The target was a coil containing protein from unclassified Caudoviricetes.

Target sequence: MITRVSVEFKQGVKVLKKGVSTLEKLESALCKIMCEEKALIYRESLQNGNTLSGIVVDSERRIKLTVKPLHN

Starting nanobody (VHH), numbered sequentially along the chain: DVQLVESGGGSVQAGGSLRLSCAASGKTSSISVMGWFRQAPGKEREGVAAGSVDSGDTYYADSVKGRFTVSLDNAENTVYLQMNSLKPEDTALYYCAADNFGFEDWTVPENYDYWGQGTQVTVSS

Co-folded model of the target and the binder:
Amino acid sequence: MITRVSVEFKQGVKVLKKGVSTLEKLESALCKIMCEEKALIYRESLQNGNTLSGIVVDSERRIKLTVKPLHN
Amino acid sequence: DVQLVESGGGSVQAGGSLRLSCAASGKTSSISVMGWFRQAPGKEREGVAAGSVDSGDTYYADSVKGRFTVSLDNAENTVYLQMNSLKPEDTALYYCAADNFGFEDWTVPENYDYWGQGTQVTVSS
């Protein structure tokens, strides 16, 4: 069962922030930034071992979010 | 966005206490972690203490464990830092910071989205 994720926020080629988090914290944070339905889709796909990427708009910025599961 | 306003800094004698406050306003519902960093002259900014908004978990630098207590008031979007048994080496500019994501390493300043202006704490021997 996947419990930890590697997360990266980029704008173009610039890495804005990155690090390791938990699946629980990822889900919680995404629910605050985007709708709960999208956050649940991320959770299910990451439990299947998939790397996910998507665009999040933050104050007119287009931020690429990349999430990679970390295996136990 | 989010604005952070610190208060409570000042000068005290060694062994004294101070309580810092940081009030968040704006789009505060996105905040996942609030915490405190400090920077002394000639040193890098370092993590002092932080708290998770969602879990209530708290984290401390080894140098302040047992002396400092971080607490969160989620209803008021405010984080506090109770500083007891202050030492001259605690002298620094203390910053409040907020992170809308929540990384495992709470001590990385570059991962925090919002910062306060800083409040000076000076501890005399």

All structures and binding outcomes here were predicted by a computer model's assessment of the interface, and none was measured.

Trial 1 made the change D99Y in the binder's CDR3, and predicted affinity fell sharply. D99 had formed a salt bridge with target K17, whereas the tyrosine variant could not be placed on the target with confidence. Tyrosine is neutral and much larger than aspartate, so lost charge pairing, crowding or both may have been responsible. The starting design remained the template, meaning the best design so far and the one to which the next change was applied.

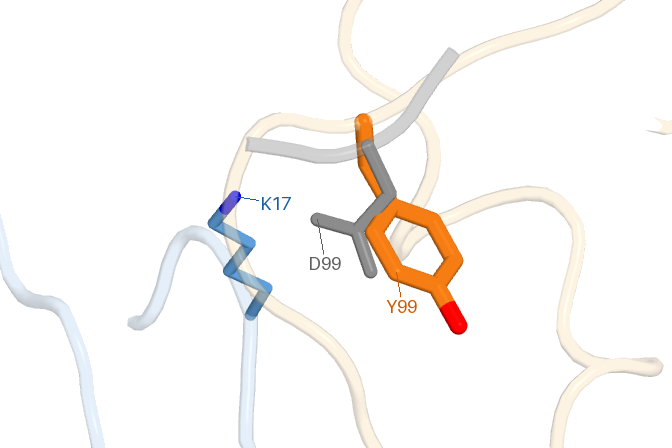
D99Y is shown beside target K17, with the old side chain in gray, the new one in orange and the target in blue. These views use one predicted model apiece and draw its polar contacts as dashes; the text goes by what most predictions agree on, which may be fewer bonds.

In trial 2, E104S in CDR3 gave a far poorer predicted binder. E104 had made a salt bridge with target R4 and rested against target V20, with which it also shared a backbone-to-backbone hydrogen bond. No reliable binding mode emerged for the variant. Serine has the same backbone groups but lacks the charge and reach of glutamate, which suggested that the side chain was important in holding this stretch of the loop in place.

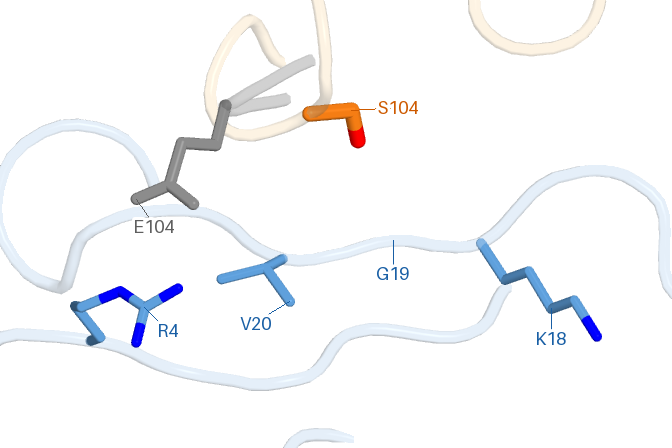
E104S is overlaid on the template's pose, with target R4, K18, G19 and V20.

F101H, the CDR3 change in trial 3, was predicted to destabilize the complex severely. F101 had nestled among target V7, F9, S21, L26 and A29, a mostly nonpolar patch where strands meet a helix. With histidine there, the model found no convincing arrangement of the two proteins. Although histidine is also aromatic, its ring is smaller and more polar, and its nitrogens would probably find few hydrogen-bond partners in such surroundings.

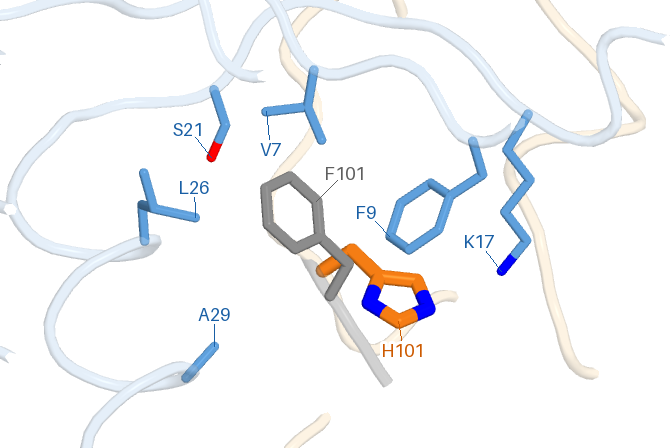
F101H appears among target V7, F9, K17, S21, L26 and A29.

Trial 4 introduced N111D in CDR3, which was computed to be highly unfavorable. N111 had lain against target K17 and hydrogen-bonded to the backbone of target K18, while the variant's position was too uncertain to interpret. A negative charge near lysines might look attractive, but aspartate cannot donate a hydrogen bond as the asparagine amide can. If N111 was donating to a backbone carbonyl, the change would have turned that bond into a repulsion.

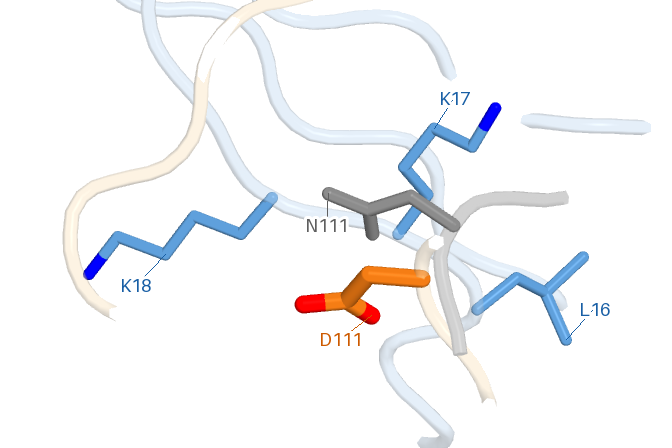
N111D is drawn with target L16, K17 and K18.

With D99L in CDR3, trial 5 produced a much poorer predicted binder. Leucine could not supply the salt bridge to target K17, and the modelled complex was again unreliable. Because leucine is closer to aspartate in size than tyrosine is, the two results together pointed to the missing carboxylate as the likelier problem.

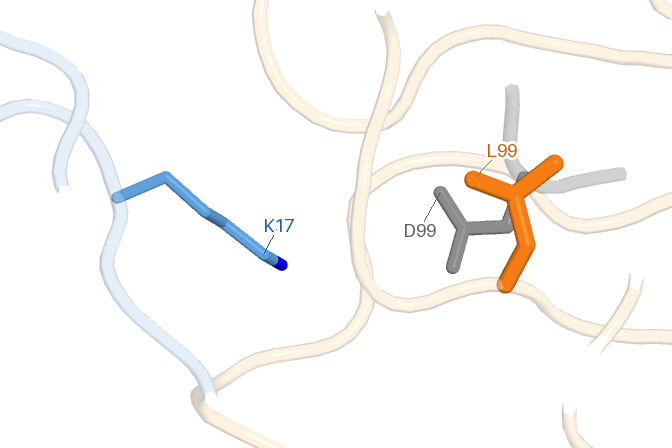
D99L is shown next to target K17.

Trial 6 tested F103M in CDR3, and predicted affinity dropped steeply. The F103 ring had covered target F9, K17, K18 and G19 on the strands, and no dependable structure was obtained without it. Methionine is hydrophobic too, but its flexible chain may be a poor substitute for a flat ring that can lie across the backbone exposed at a glycine.

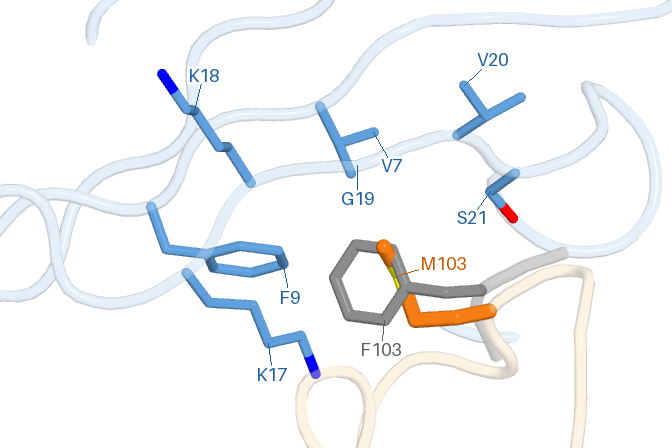
F103M is seen against target V7, F9 and the stretch from K17 to S21.

At the same position, F103V in trial 7 was computed to be strongly unfavorable. The model could not settle on a placement for this variant either. Valine is short and branches close to the backbone, so it probably could not span the surface from target F9 to G19 as phenylalanine had. The starting design was still the template.

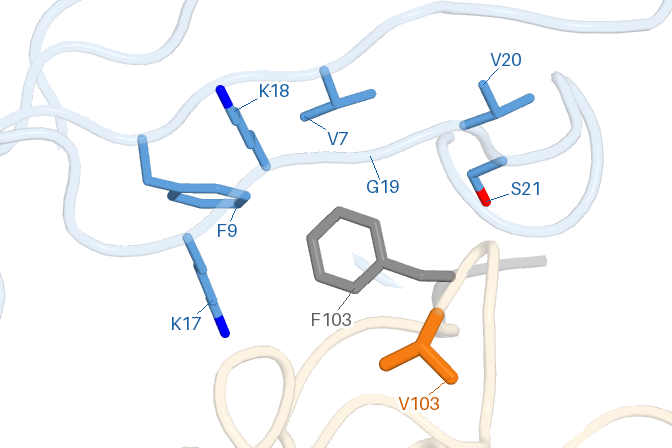
F103V is superimposed on the template's pose, near target V7, F9 and K17 through S21.

Trial 8 made the change S30K in CDR1, and predicted affinity rose. S30 had only grazed target K32, but the new lysine formed a salt bridge with target D58 and a hydrogen bond with target S59. Elsewhere, binder D99 gained packing against target K17, and binder D113 gained a salt bridge with target R61. A long, charged side chain apparently reached partners that serine could not, at little cost, although the distant adjustments may have contributed. The S30K design became the template.

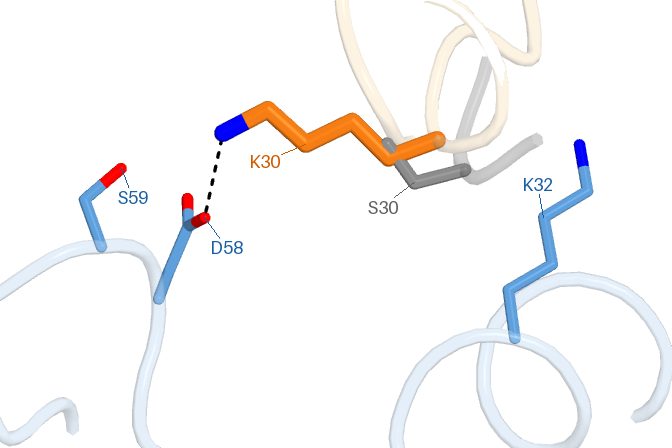
S30K is displayed with target K32, D58 and S59.

In trial 9, S32Q in CDR1 yielded a poorer predicted binder. Binder S32 had hydrogen-bonded to target K32, whereas glutamine made only glancing contact with target S28, A29 and K32. Target K32 also lost its hydrogen bond to the backbone of binder I31 and its salt bridge with binder D54, though it gained a bond to the backbone of binder S29. The link from binder K30 to target S59 disappeared as well. The longer side chain seemed to disturb a closely fitted polar network, and it was not kept.

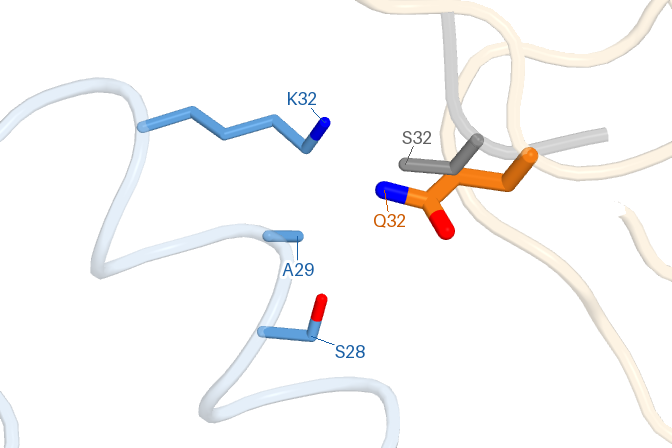
S32Q in the binder is shown with target S28, A29 and K32.

D54W in CDR2, tested in trial 10, was predicted to destabilize the complex greatly. D54 had made a hydrogen bond with target S28 and a salt bridge with target K32, but tryptophan found no lasting contact. Binder K30 also parted from target D58 and S59, and the framework residue D1 lost its hydrogen bond to target S59. New packing between binder F103 and target V7 did not compensate. A small acid evidently suited this polar face of the helix better than a bulky ring, and the template kept D54.

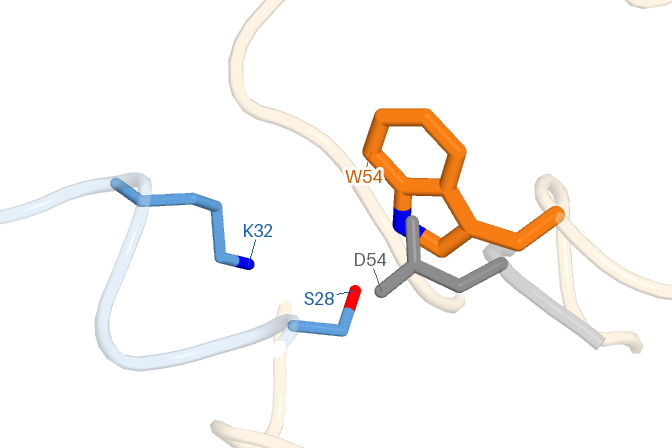
D54W is pictured beside target S28 and K32.

Trial 11 placed N111G in CDR3, and predicted affinity fell a long way. Glycine retained only a faint contact with target K17 and had no side chain to bond with the backbone of target K18. Target K17 further lost its packing with binder D99 and its hydrogen bond with binder N100, while binder K30 lost its bond to target S59. Taken with N111D, this suggested that the asparagine amide both engaged the target and helped organize the loop around it.

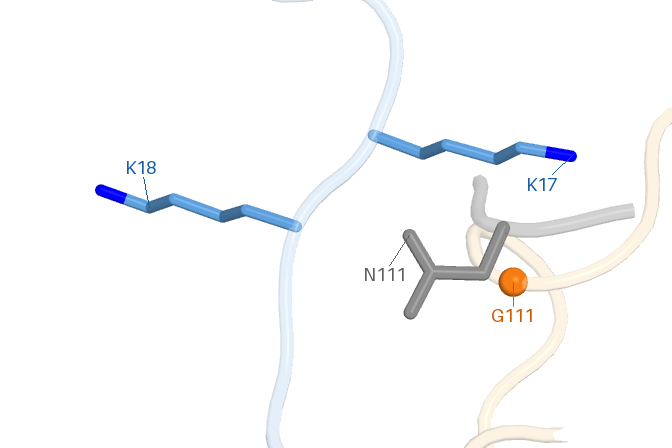
N111G appears with target K17 and K18.

Trial 12 repeated F103V on the template carrying S30K, and the result was a far poorer predicted binder. As before, removing the ring that had lain on target F9 and K17 through G19 left no trustworthy model of the complex. The gain in CDR1 was apparently unable to offset this loss in CDR3, and the template stayed as it was.

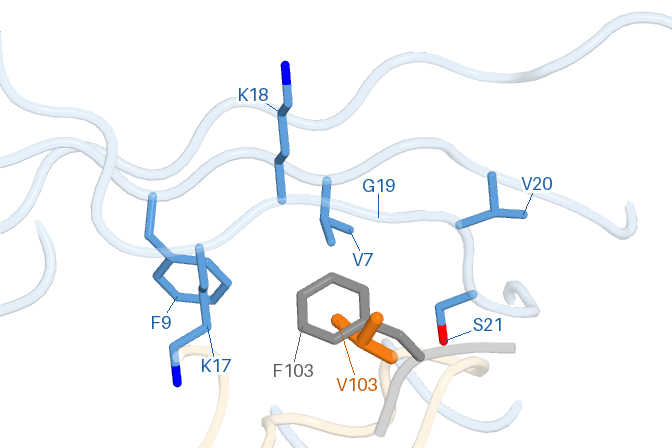
F103V is drawn among target V7, F9 and K17 through S21.

In trial 13, the CDR3 change G102M was computed to be favorable. Methionine preserved the backbone hydrogen bond that glycine had made to target S21 and added packing against target K25. Lysine has a long hydrocarbon stem beneath its charge, which plausibly offered methionine a nonpolar surface. The improvement came even though binder K30 lost its bonds to target D58 and S59 and binder D54 lost its hydrogen bond to target S28, so those contacts seemed dispensable in this setting. The template now carried S30K+G102M.

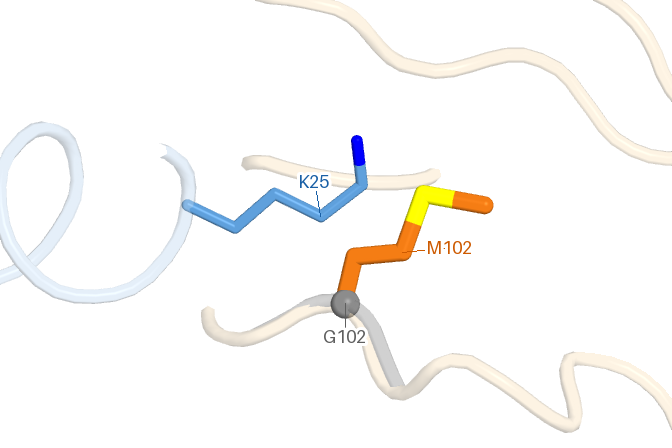
G102M is shown alongside target K25.

Trial 14 applied N111D to this template, and it was predicted to be strongly destabilizing. Asparagine had still been touching target K17 and bonding to the backbone of target K18, and the aspartate variant again could not be positioned reliably. The same result in a second background strengthened the inference that this site needed a neutral hydrogen-bond donor.

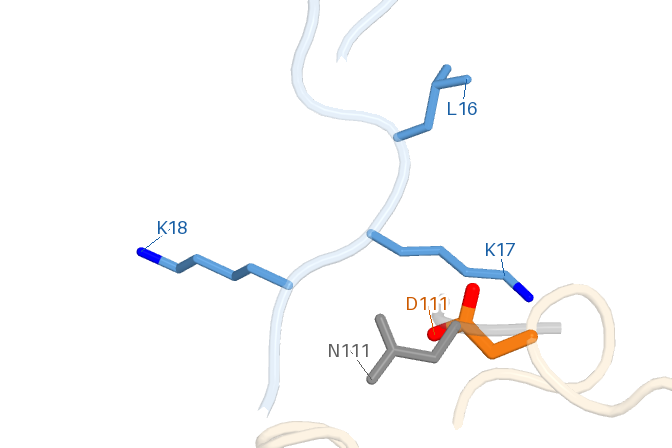
N111D is seen near target L16, K17 and K18.

With F103D in trial 15, predicted affinity plunged. The CDR3 ring that had covered target F9, K17, K18 and G19 gave way to a small charged group, and no credible complex was predicted. The nearby target lysines did not rescue the acid, probably because this position relied on broad nonpolar contact and because stripping water from a carboxylate is costly.

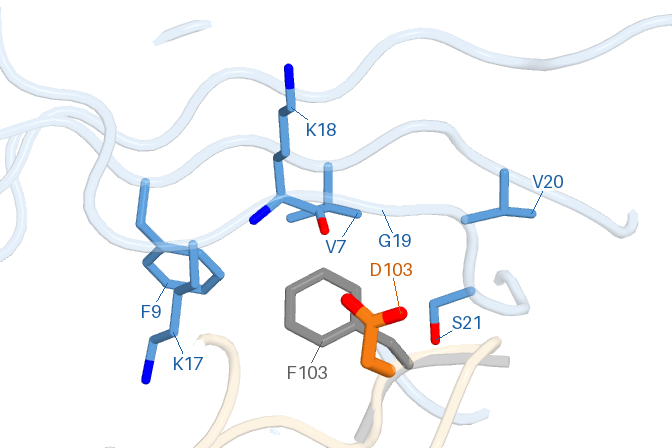
F103D is laid over the template's pose, with target V7, F9 and K17 through S21.

Trial 16 tried M102P in CDR3, which was computed to be unfavorable. Proline kept both the backbone hydrogen bond to target S21 and the packing on target K25, so the local contacts did not explain the decline. Farther away, binder Y59 gained a hydrogen bond to target K25, but binder K30 lost its packing on target I33 and binder S32 lost its bond to target K32. The rigid proline may have shifted how the binder sat against the helix. M102 stayed in the template.

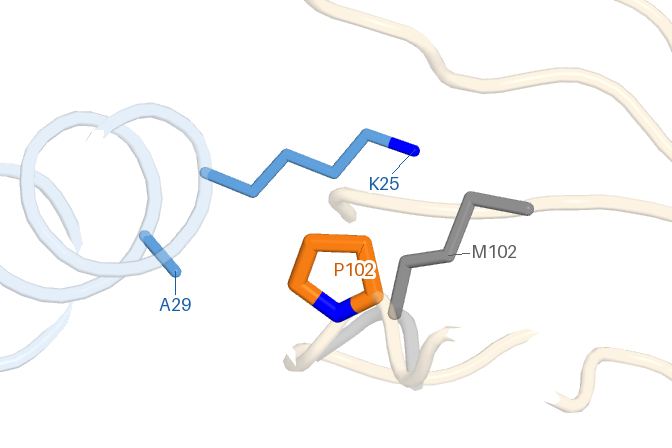
M102P is displayed with target K25 and A29.

S55D in CDR2, the change in trial 17, was predicted to stabilize the complex. S55 had made no persistent contact with the target, whereas aspartate formed a salt bridge with target K25. A close approach of like charges, between binder D113 and target D58, also disappeared. The new acid probably complemented binder M102, with one residue pairing with the lysine's charge while the other lay against it. The change was carried into the template.

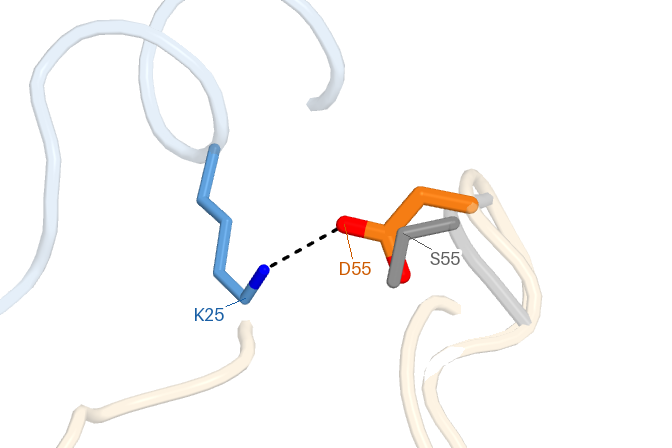
S55D is pictured next to target K25.

Trial 18 made the change F103Y in CDR3, giving a poorer predicted binder. Tyrosine still lay on target K18 and G19 but no longer on F9 or K17. Binder N111 also lost its packing against target K17, although binder D113 gained such a contact. Keeping the ring was less damaging than methionine, valine or aspartate had been, yet the added hydroxyl seemed to displace it from the nonpolar surface at target F9. The change was not retained.

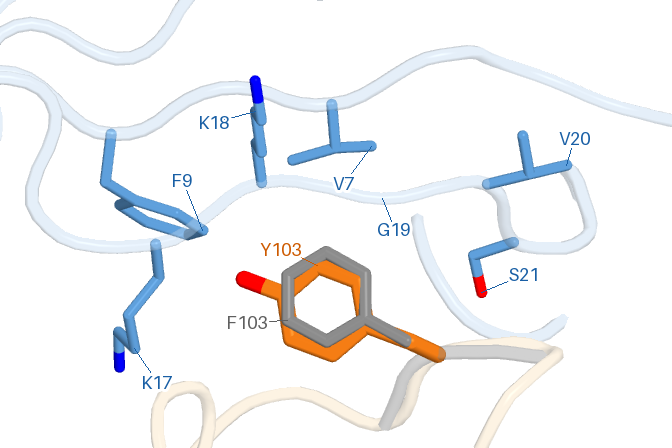
F103Y is shown among target V7, F9 and K17 through S21.

The best design overall came from trial 17 and carried S30K+S55D+G102M. It was a far better predicted binder than the starting nanobody, and its interface was modelled with confidence.

Final sequence: DVQLVESGGGSVQAGGSLRLSCAASGKTSKISVMGWFRQAPGKEREGVAAGSVDDGDTYYADSVKGRFTVSLDNAENTVYLQMNSLKPEDTALYYCAADNFMFEDWTVPENYDYWGQGTQVTVSS

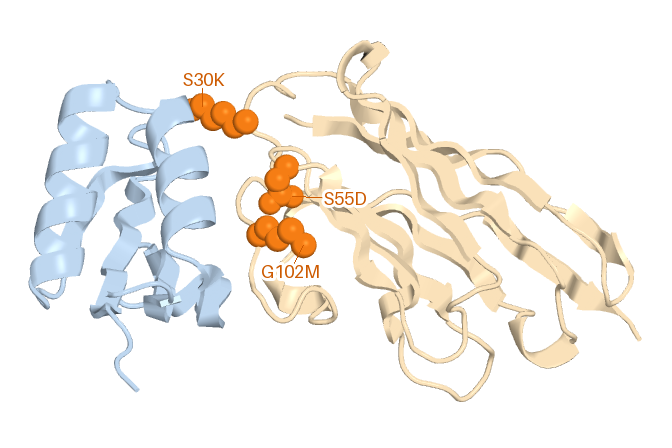
The whole final complex is shown with the target in pale blue, the binder in pale orange and the side chains of S30K+S55D+G102M as orange spheres.

The predictions favored a binder whose CDR3 carried the core of the interface. Phenylalanine was preferred both at position 101, in the patch around target V7, F9, L26 and A29, and at 103, across target F9 and K17 through G19. Around those rings, they favored acids at binder positions 99 and 104, paired with target K17 and R4 respectively, and asparagine at 111, bonded to the backbone of target K18. Binder D113 also paired with target K17, but it was never varied.

Along the target helix, the predictions favored a small serine at binder position 32 and an aspartate at 54, both engaging target K32. Gains in predicted affinity came where small residues had offered little side-chain contact. Methionine at 102 and aspartate at 55 converged on target K25, while lysine at 30 first reached target D58 and S59 and ended up resting on target I33.

The predictions disfavored removing the paired acids, replacing either phenylalanine even with the related rings tried, and exchanging N111 for an acid or glycine. They also went against the larger side chains tried at binder positions 32 and 54, and against proline at 102. Although this face of the target was rich in lysine, an added negative charge was computed to help only where it reached a lysine without sacrificing an existing contact.